# Side-chain swaps in an antibody against a RelE/StbE toxin

The target was a type II toxin-antitoxin system mRNA interferase toxin of the RelE/StbE family, from an Actinomycetes bacterium.

Target sequence: MMPFKLEFLDLAFDEWCKLDSAVATRLRKKLDRRLEQPRIESQRLHGTLADCFKIRDDKSGSRVVYVIEDDEHVVLVVSVGKRADGAAYRIAEARRD

Starting antibody Fv, numbered sequentially along each chain: VH: EVQLVESGGSVVQPGRALRLSCAASGITLKDRDMYWVRQAPGKGLEWLGYIGRKRTYRYYADSVKGRFTISRDNSKNTLYLQMNSLRIEDTAVYYCAKLESSMSSFFYAMGVWGQGTTVTVSS VL: QSVLTQPRSVSGSPGQSVTISCTGTSSKRWQNMPYSWYQQHPGKAPKFMIYDDSKRPSGVPDRFSGSKSGNTASLIISGLQAEDEADYYCSSQITYRHQVFGGGTQLTVL

Here is the predicted structure of the unmutated complex.
Amino acid sequence: MMPFKLEFLDLAFDEWCKLDSAVATRLRKKLDRRLEQPRIESQRLHGTLADCFKIRDDKSGSRVVYVIEDDEHVVLVVSVGKRADGAAYRIAEARRD
Amino acid sequence: EVQLVESGGSVVQPGRALRLSCAASGITLKDRDMYWVRQAPGKGLEWLGYIGRKRTYRYYADSVKGRFTISRDNSKNTLYLQMNSLRIEDTAVYYCAKLESSMSSFFYAMGVWGQGTTVTVSS
Amino acid sequence: QSVLTQPRSVSGSPGQSVTISCTGTSSKRWQNMPYSWYQQHPGKAPKFMIYDDSKRPSGVPDRFSGSKSGNTASLIISGLQAEDEADYYCSSQITYRHQVFGGGTQLTVL
């Protein structure tokens, strides 16, 4: 089974670039592993972000929030940081084409 | 062995159009991310744009946005660069390049390059 | 002007080591971005030399190595040989898919 392809919204990539390097290194490793099987129900978010999953860095509390685009075999990162404010809006904008 | 061969470079006048081709062998382009890069005489490398495996993932450098279009014909295993409204500063050697496939999410490098095709824009 | 700054030229003698630097304009952005390096001989296409800061593709001699500290990536060439005389480009990304190249460094082997 092929791993999922990683994609970033531009705003999420800007947030990734602001991470401390130690945090980014730890999250990069977790993200690379998650791409093999990205649908982990215990990591699903709730409410308006119920389509999203998270990867958390335990030391900093920072997290990567993503959606799975199954038909494209893509994990799309929509938010990076300690809060996911506005992630639902970002997802709606991406889905408008 | 993976090979990329560019063709279609010529001498053209400003304002004209030209289509470059990048024929691939040893791989199938359908599922590959591809770049175009150019190099003006005596200058460095300039990234021009990207086409992903999905048609919706195409990005262009500001210097060529709106004038150049990257496309792919999977039945011919060939990548194209359509160059419209050519300018003297578009004079360069044009390369296609395949991104290195990797399990790492953050590995983005041009692992295989073509030999280049030369475009000269002059009046 | 590139957001990745390389020295215009470096030189070394056969058997010595040289280091080519590549410095990003914002230390925090570039700390988290992987770098790649390309070698280009006159009239030839660039050759893929280093990826993910320090990894060598198959077929690249182990005397080529890479490292990164903060916003500065380095290509180290040990045991310098005459055929190493070439232009060297670093590359990284400014958005997820938008690559940028450094301005290039001319290595002369004296």

All structures and outcomes here were predicted by computer, and none was confirmed by experiment.

1. The first variant combined VH F106R with VL R97E and came out far behind its parent, the starting design, in the prediction. VH F106 had nestled among the target's L6, F8, W16, R28 and L31, while VL R97 had formed a salt bridge with target E7. The variant could not be placed reliably, so its contacts were unknown. A charge in that greasy patch and an acid facing E7 were both plausible liabilities.

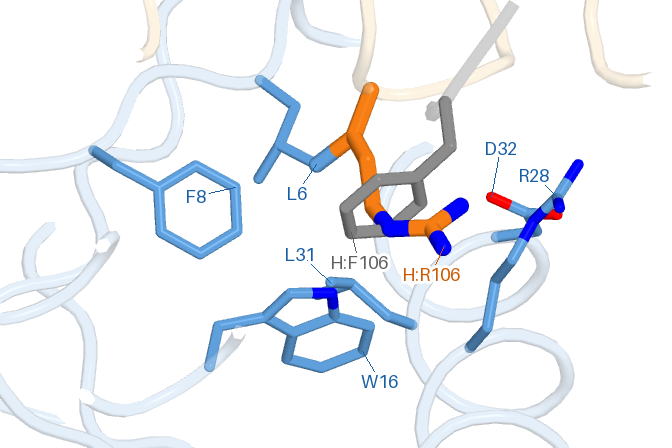
VH F106R with target L6, F8, W16, R28 and L31; close-ups show the old side chain in gray, the new in orange and target residues in blue. Here and below, any dashes link polar atoms that lie close in one sampled model; only those that persist from model to model count as bonds in the text.

2. Swapping in VH R53F and VH S105Q left the prediction about level with the parent. VH F53 still lay against target K5 but lacked the arginine's hydrogen bond to the target's H73 backbone. VH Q105 traded a hydrogen bond with target D32 for contact with L35, and VL M33 lost touch with target C17. Neither hydrogen bond appeared essential, and the parent stayed.

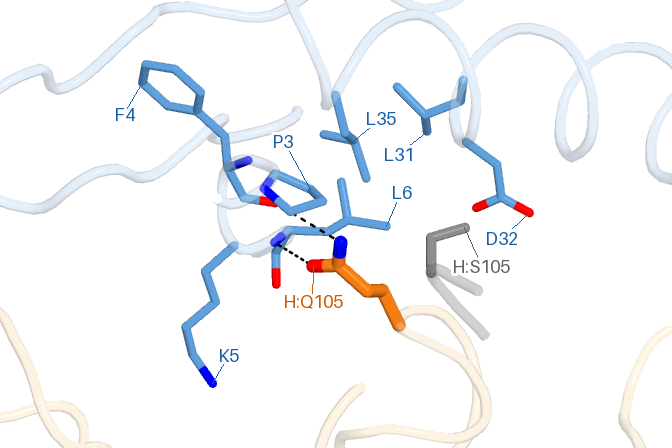
VH S105Q with target L31, D32 and L35.

3. VH S105Q returned alongside VL R97Y, and the variant roughly tied with the parent. This time the glutamine found no lasting partner, while the tyrosine gave up the salt bridge to target E7 and only grazed D10. That bridge seemed dispensable, but neither swap was kept.

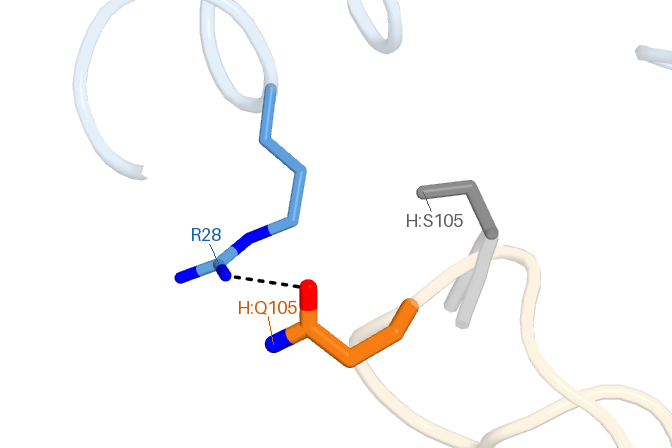
VH S105Q with target R28, the old binder overlaid on the new pose.

4. With VH S104N and VL N32F, the design came out behind in the prediction. VH S104 had only skimmed target R28 and D32, whereas VL N32 had hydrogen-bonded to the target backbone at C17 and L19 and rested against A24. No dependable arrangement emerged for the variant. A phenylalanine side chain cannot make those bonds, which made it the likelier culprit.

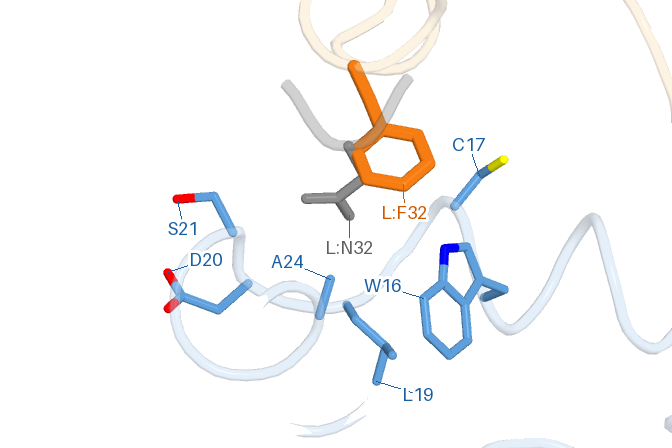
VL N32F with target W16, C17, L19 and A24.

5. VL N32D together with VL Y96R fell far behind the parent. The swaps replaced side chains that had held the target's backbone, VL N32 at C17 and L19 and VL Y96 at L6. The tyrosine had also covered target E7, F8 and F13. The modelled complex was too uncertain to show what the charged replacements did, or which cost more.

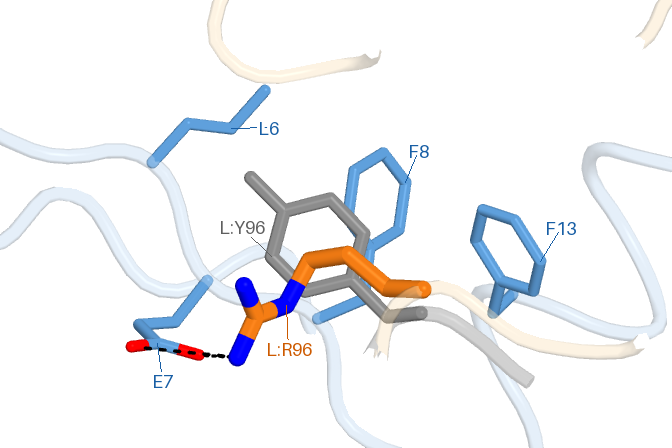
VL Y96R with target L6, E7, F8 and F13.

6. The prediction put the pairing of VH D33E and VH S104E behind the parent. VH D33 had made a salt bridge with target K5, and VH S104 had sat at the fringe of target R28 and D32. Glutamate may have been too long for the bridge, or unwelcome near the acidic D32. Without a trustworthy structure, both ideas remained guesses.

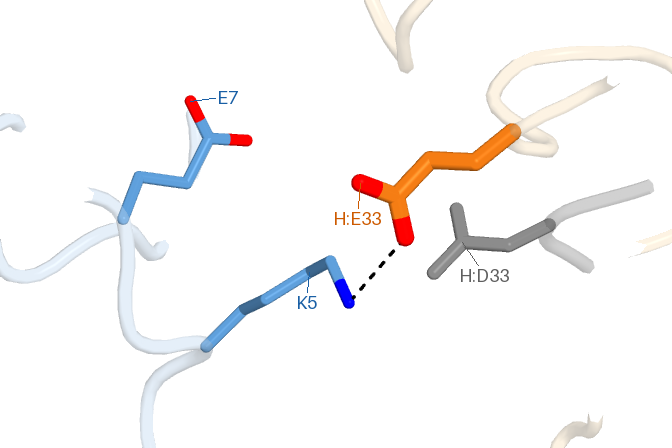
VH D33E with target K5 and E7.

7. Next came VH Y50W with VL D52N, which finished behind the parent. Neither ring at VH 50 touched the target consistently. At VL 52, a salt bridge to target R28 became a hydrogen bond from a neutral amide. Losing the charge pair was the most visible explanation, and a new contact between VH Y108 and target K5 evidently did not make up the difference.

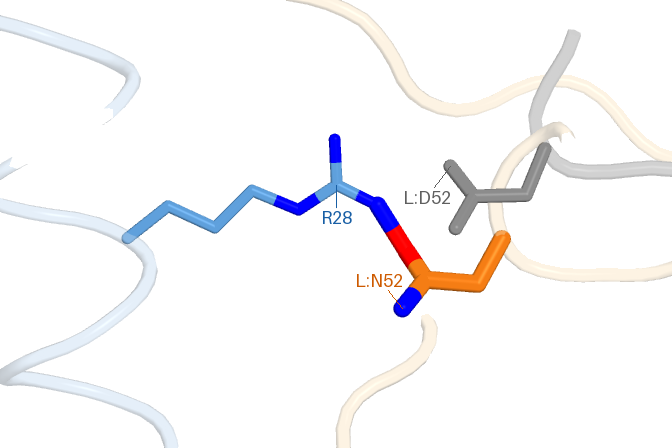
VL D52N with target R28.

8. The neighbouring swaps VH S104R and VH S105K came out behind in the prediction. Of these CDR-H3 serines, S104 had been marginal and S105 had hydrogen-bonded to target D32. Positive charges might seem suited to that acid, but the variant found no convincing placement. Long, basic side chains may have crowded the loop or been repelled by target R28.

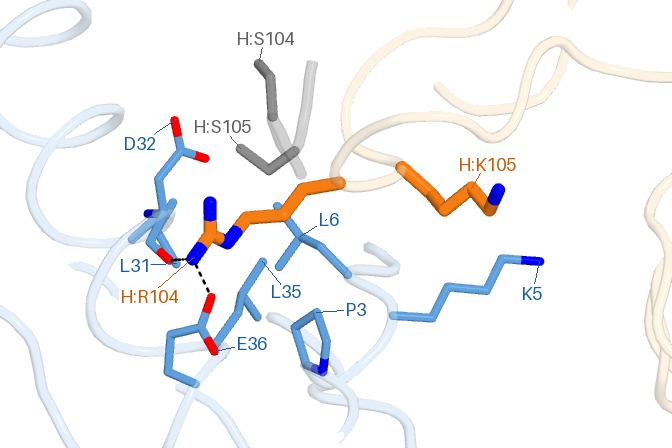
VH S104R and VH S105K with target K5, D32, L35 and E36.

9. A variant carrying VH S105D and VL R97T trailed the parent. It put an acid where serine had bonded to target D32, and a short side chain where arginine had reached target E7. Its own contacts could not be read with confidence. Repulsion from D32 was a reasonable suspect, as was threonine's limited reach.

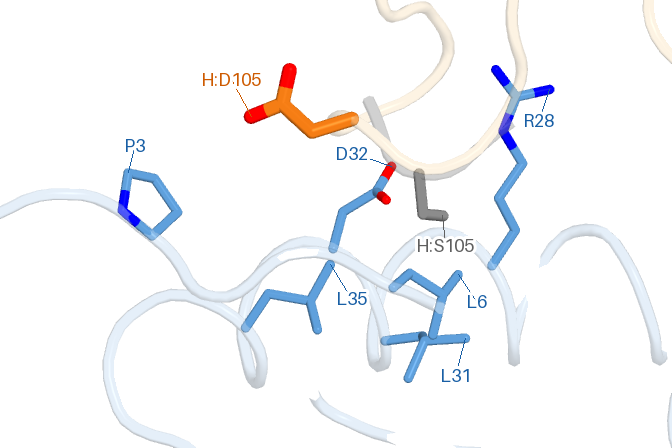
VH S105D with target R28, D32 and L35, the variant overlaid on the earlier design's pose.

10. VH Y57R and VL R29N came out ahead in the prediction. VH Y57 had leaned on target E7, but the arginine had no regular partner. VL N29 exchanged a salt bridge with target D14 and contact with C17 for a hydrogen bond to the L19 backbone, and VL K28 lost its bridge to target D20. The backbone bond may have helped, though with so much lost the contacts did not really explain the gain. This variant became the parent.

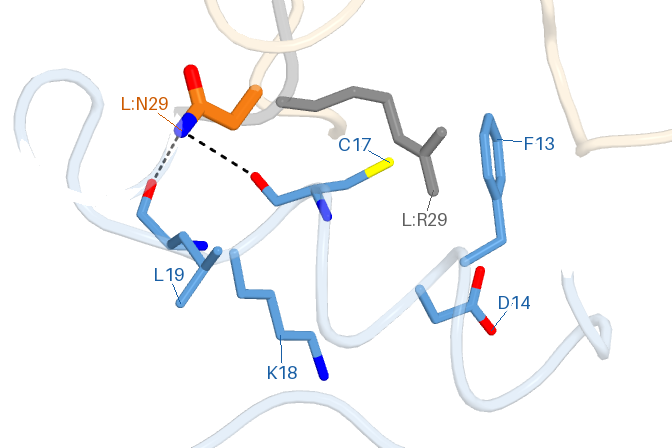
VL R29N with target D14, C17 and L19.

11. On the new parent, VH S105F plus VL Y96H made little predicted difference. The phenylalanine dropped the hydrogen bond to target D32 and settled against L6, W16, R28 and L31. The histidine touched target E7, F8 and F13, just as tyrosine did in this parent. Extra hydrophobic contact brought no evident reward, and the swaps were left behind.

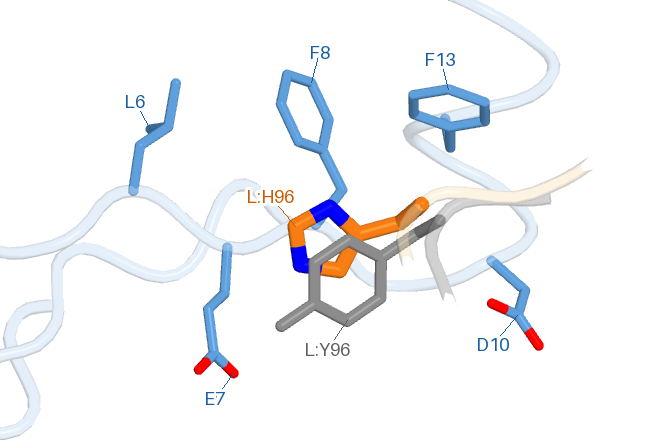
VL Y96H with target E7, F8 and F13.

12. Combining VH F106W with VL Y96R gave a near draw. Tryptophan kept the contacts with target L6, F8, W16, R28 and L31 and added a hydrogen bond to D32, suggesting that the patch accepted a larger ring. VL R96 bridged to target E7, bonded to the F8 backbone and lay along F8 and F13. Arginine was therefore tolerable here, which cast suspicion on VL N32D in variant 5, although the parents differed. Neither swap was adopted.

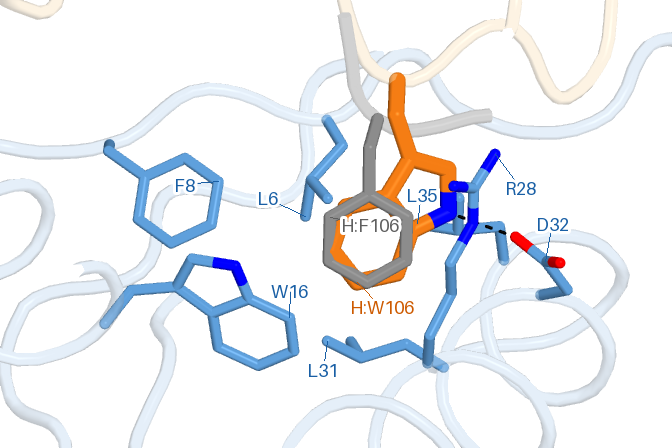
VH F106W with target L6, F8, W16, R28, L31 and D32.

13. VH S101Q and VL N29W put the design behind in the prediction. VH 101 remained peripheral, brushing target K5 and now L6. The tryptophan rested on target C17 in place of asparagine's bond to the L19 backbone. Elsewhere, VL N32 lost a bond to the target's W16 backbone and VL D52 lost its bridge to target R28, while VH R53 gained a bond to the target's E72 backbone. The bulky ring may have unsettled the VL side of the interface.

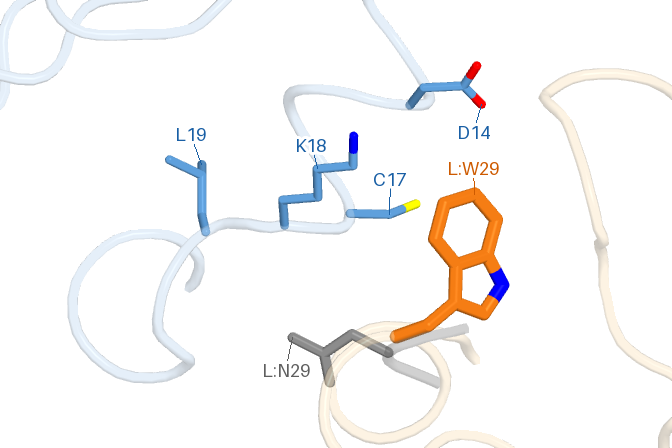
VL N29W with target C17 and L19.

14. The variant with VL N32R and VL Y96L landed far behind the parent. Arginine still bonded to the target backbone at W16, C17 and L19 and spread over more surface, including S21, while leucine kept target F8 and F13 but let go of E7. However, the bond from VL 32's own backbone to target W16 disappeared, as did the links from VL N29 to target L19 and VL D52 to target R28. Making room for arginine may have cost its neighbours their grip, though the leucine could have contributed.

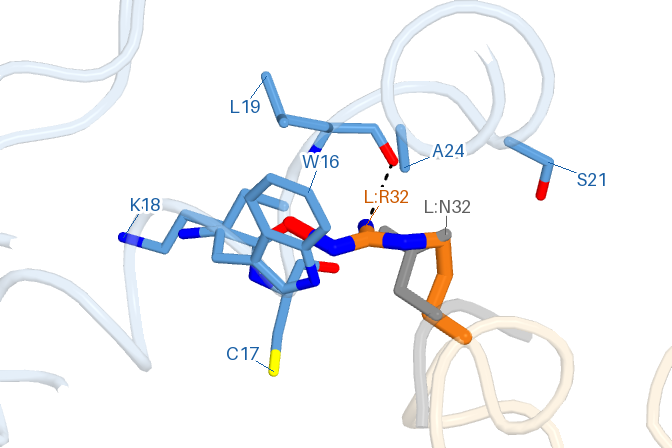
VL N32R with target W16, C17, L19, S21 and A24.

15. After VH S105H and VL Y96F, the prediction was essentially unchanged. Histidine left target D32 for P3 and L35, and phenylalanine preserved the contacts with target E7, F8 and F13. The tyrosine's hydroxyl apparently added little, and VH 105 again accepted a different side chain. The parent was retained.

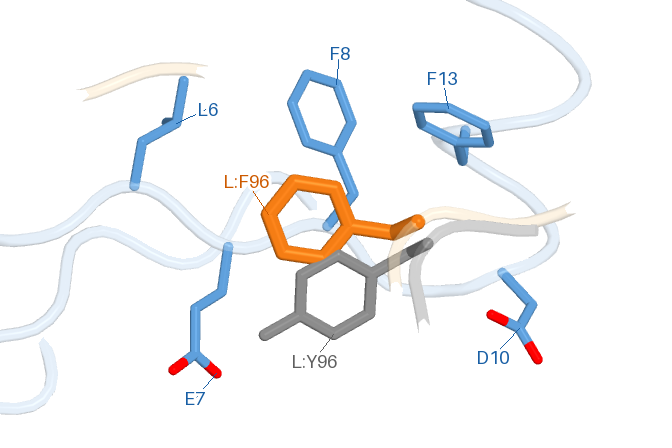
VL Y96F with target E7, F8 and F13.

16. VH R57K paired with VL T95S moved ahead of the parent in the prediction. Neither arginine nor lysine at VH 57 held on to the target, and VL 95 only skirted target F13 before and after. The gains appeared nearby: VH Y59 met target D10 and hydrogen-bonded to it, and VL Y96 bonded to the target's F8 backbone. The effect seemed indirect, perhaps a small resettling of the loops. Both swaps passed into the new parent.

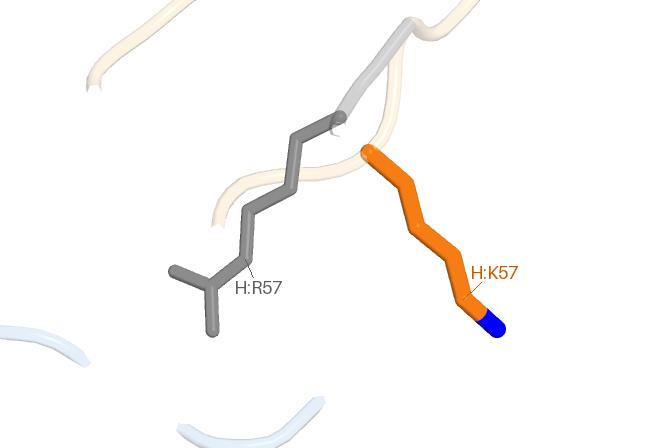
VH R57K, the old binder overlaid on the new pose, with no target residue close enough to draw.

17. With VH R53Y and VH Y59M, the variant ran about even with the parent. VH R53 had by now been bridging to target E7, E69 and E72, while sitting near the like-charged K5. Tyrosine instead lay against target E7, E72 and V74 and hydrogen-bonded to E69. The methionine lost hold of target D10, VL Y96 gained a bond to target E7, and VL N29 shifted its bond from the target's L19 backbone to C17. Gains and losses may have cancelled, and the parent stood.

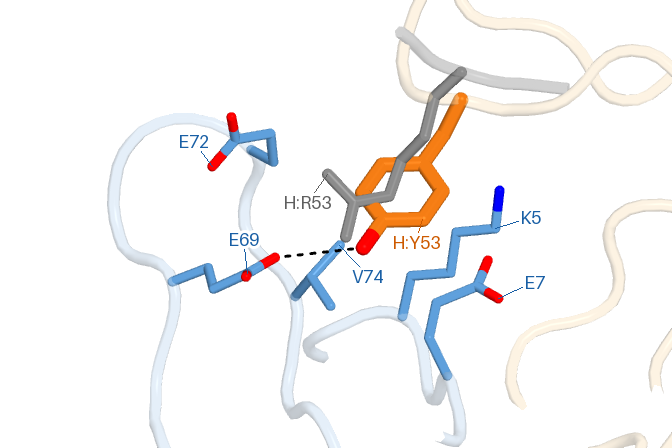
VH R53Y with target K5, E7, E69, E72 and V74.

18. The adjacent swaps VL Y96A and VL R97Y came out ahead in the prediction. Alanine gave up target F8 and F13 and touched D10. The new tyrosine lay against target E7 and hydrogen-bonded to it, replacing a salt bridge and removing a positive charge near target K5. VH K57 now bridged to E7, while VH R53 traded its bridges to target E7 and E72 for contact with K5 and a bond to the E72 backbone. VH Y59 lost its bond to target D10. A better arrangement of charges may explain the gain, but VL R97Y had only tied in variant 3, so its context probably mattered. Both swaps were kept.

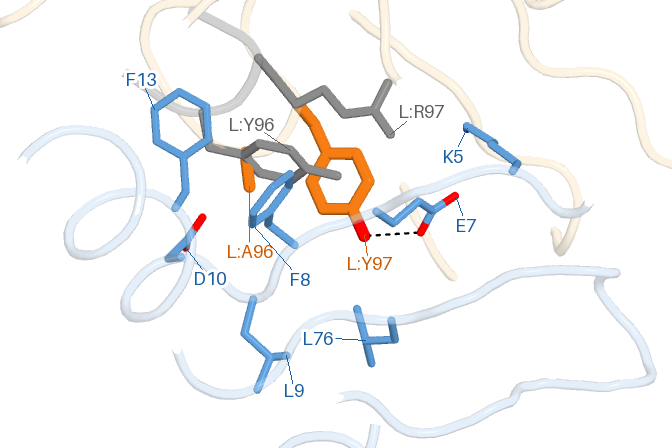
VL Y96A and VL R97Y with target K5, E7, F8, D10 and F13.

Variant 18 was the best design overall, far ahead of the start in the prediction and with a confidently modelled interface. It carried VH Y57K and VL R29N, T95S, Y96A and R97Y.

Final sequence: VH: EVQLVESGGSVVQPGRALRLSCAASGITLKDRDMYWVRQAPGKGLEWLGYIGRKRTKRYYADSVKGRFTISRDNSKNTLYLQMNSLRIEDTAVYYCAKLESSMSSFFYAMGVWGQGTTVTVSS VL: QSVLTQPRSVSGSPGQSVTISCTGTSSKNWQNMPYSWYQQHPGKAPKFMIYDDSKRPSGVPDRFSGSKSGNTASLIISGLQAEDEADYYCSSQISAYHQVFGGGTQLTVL

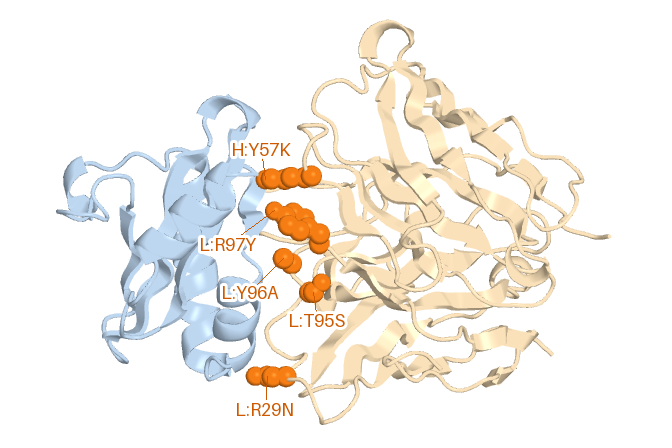
The whole final complex, with the target in pale blue, the binder in pale orange and side chains that differ from the start as orange spheres.

Because the swaps always came in pairs, what this target wanted at any single position remained an inference. The predictions favored an aromatic ring at VH 106, either phenylalanine or tryptophan, against target L6, F8, W16 and R28. Along the target backbone at W16, C17 and L19, they favored compact, neutral hydrogen-bonding side chains, with asparagine at both VL 29 and VL 32.

They also favored matched charges. The best design had aspartates at VH 33 and VL 52 facing target K5 and R28, respectively, and a lysine at VH 57 facing target E7, E69 and E72. Tyrosines added hydrogen bonds without adding charge: VL Y97 to target E7, VH Y50 to target K5 and VH Y108 to the target's L6 backbone. VL M33 and Q93 covered target F13. There was more freedom at VL 96, which could be as small as alanine, and at VH 105, which accepted several uncharged side chains.

The swaps to avoid, judging by the variants that fell behind in the predictions, were those that put a charge at VH 105 or 106, enlarged VH S104, lengthened VH D33 or neutralized VL D52. The same caution applied to tryptophan at VL 29, bulk or charge at VL 32, and glutamate or threonine at VL 97.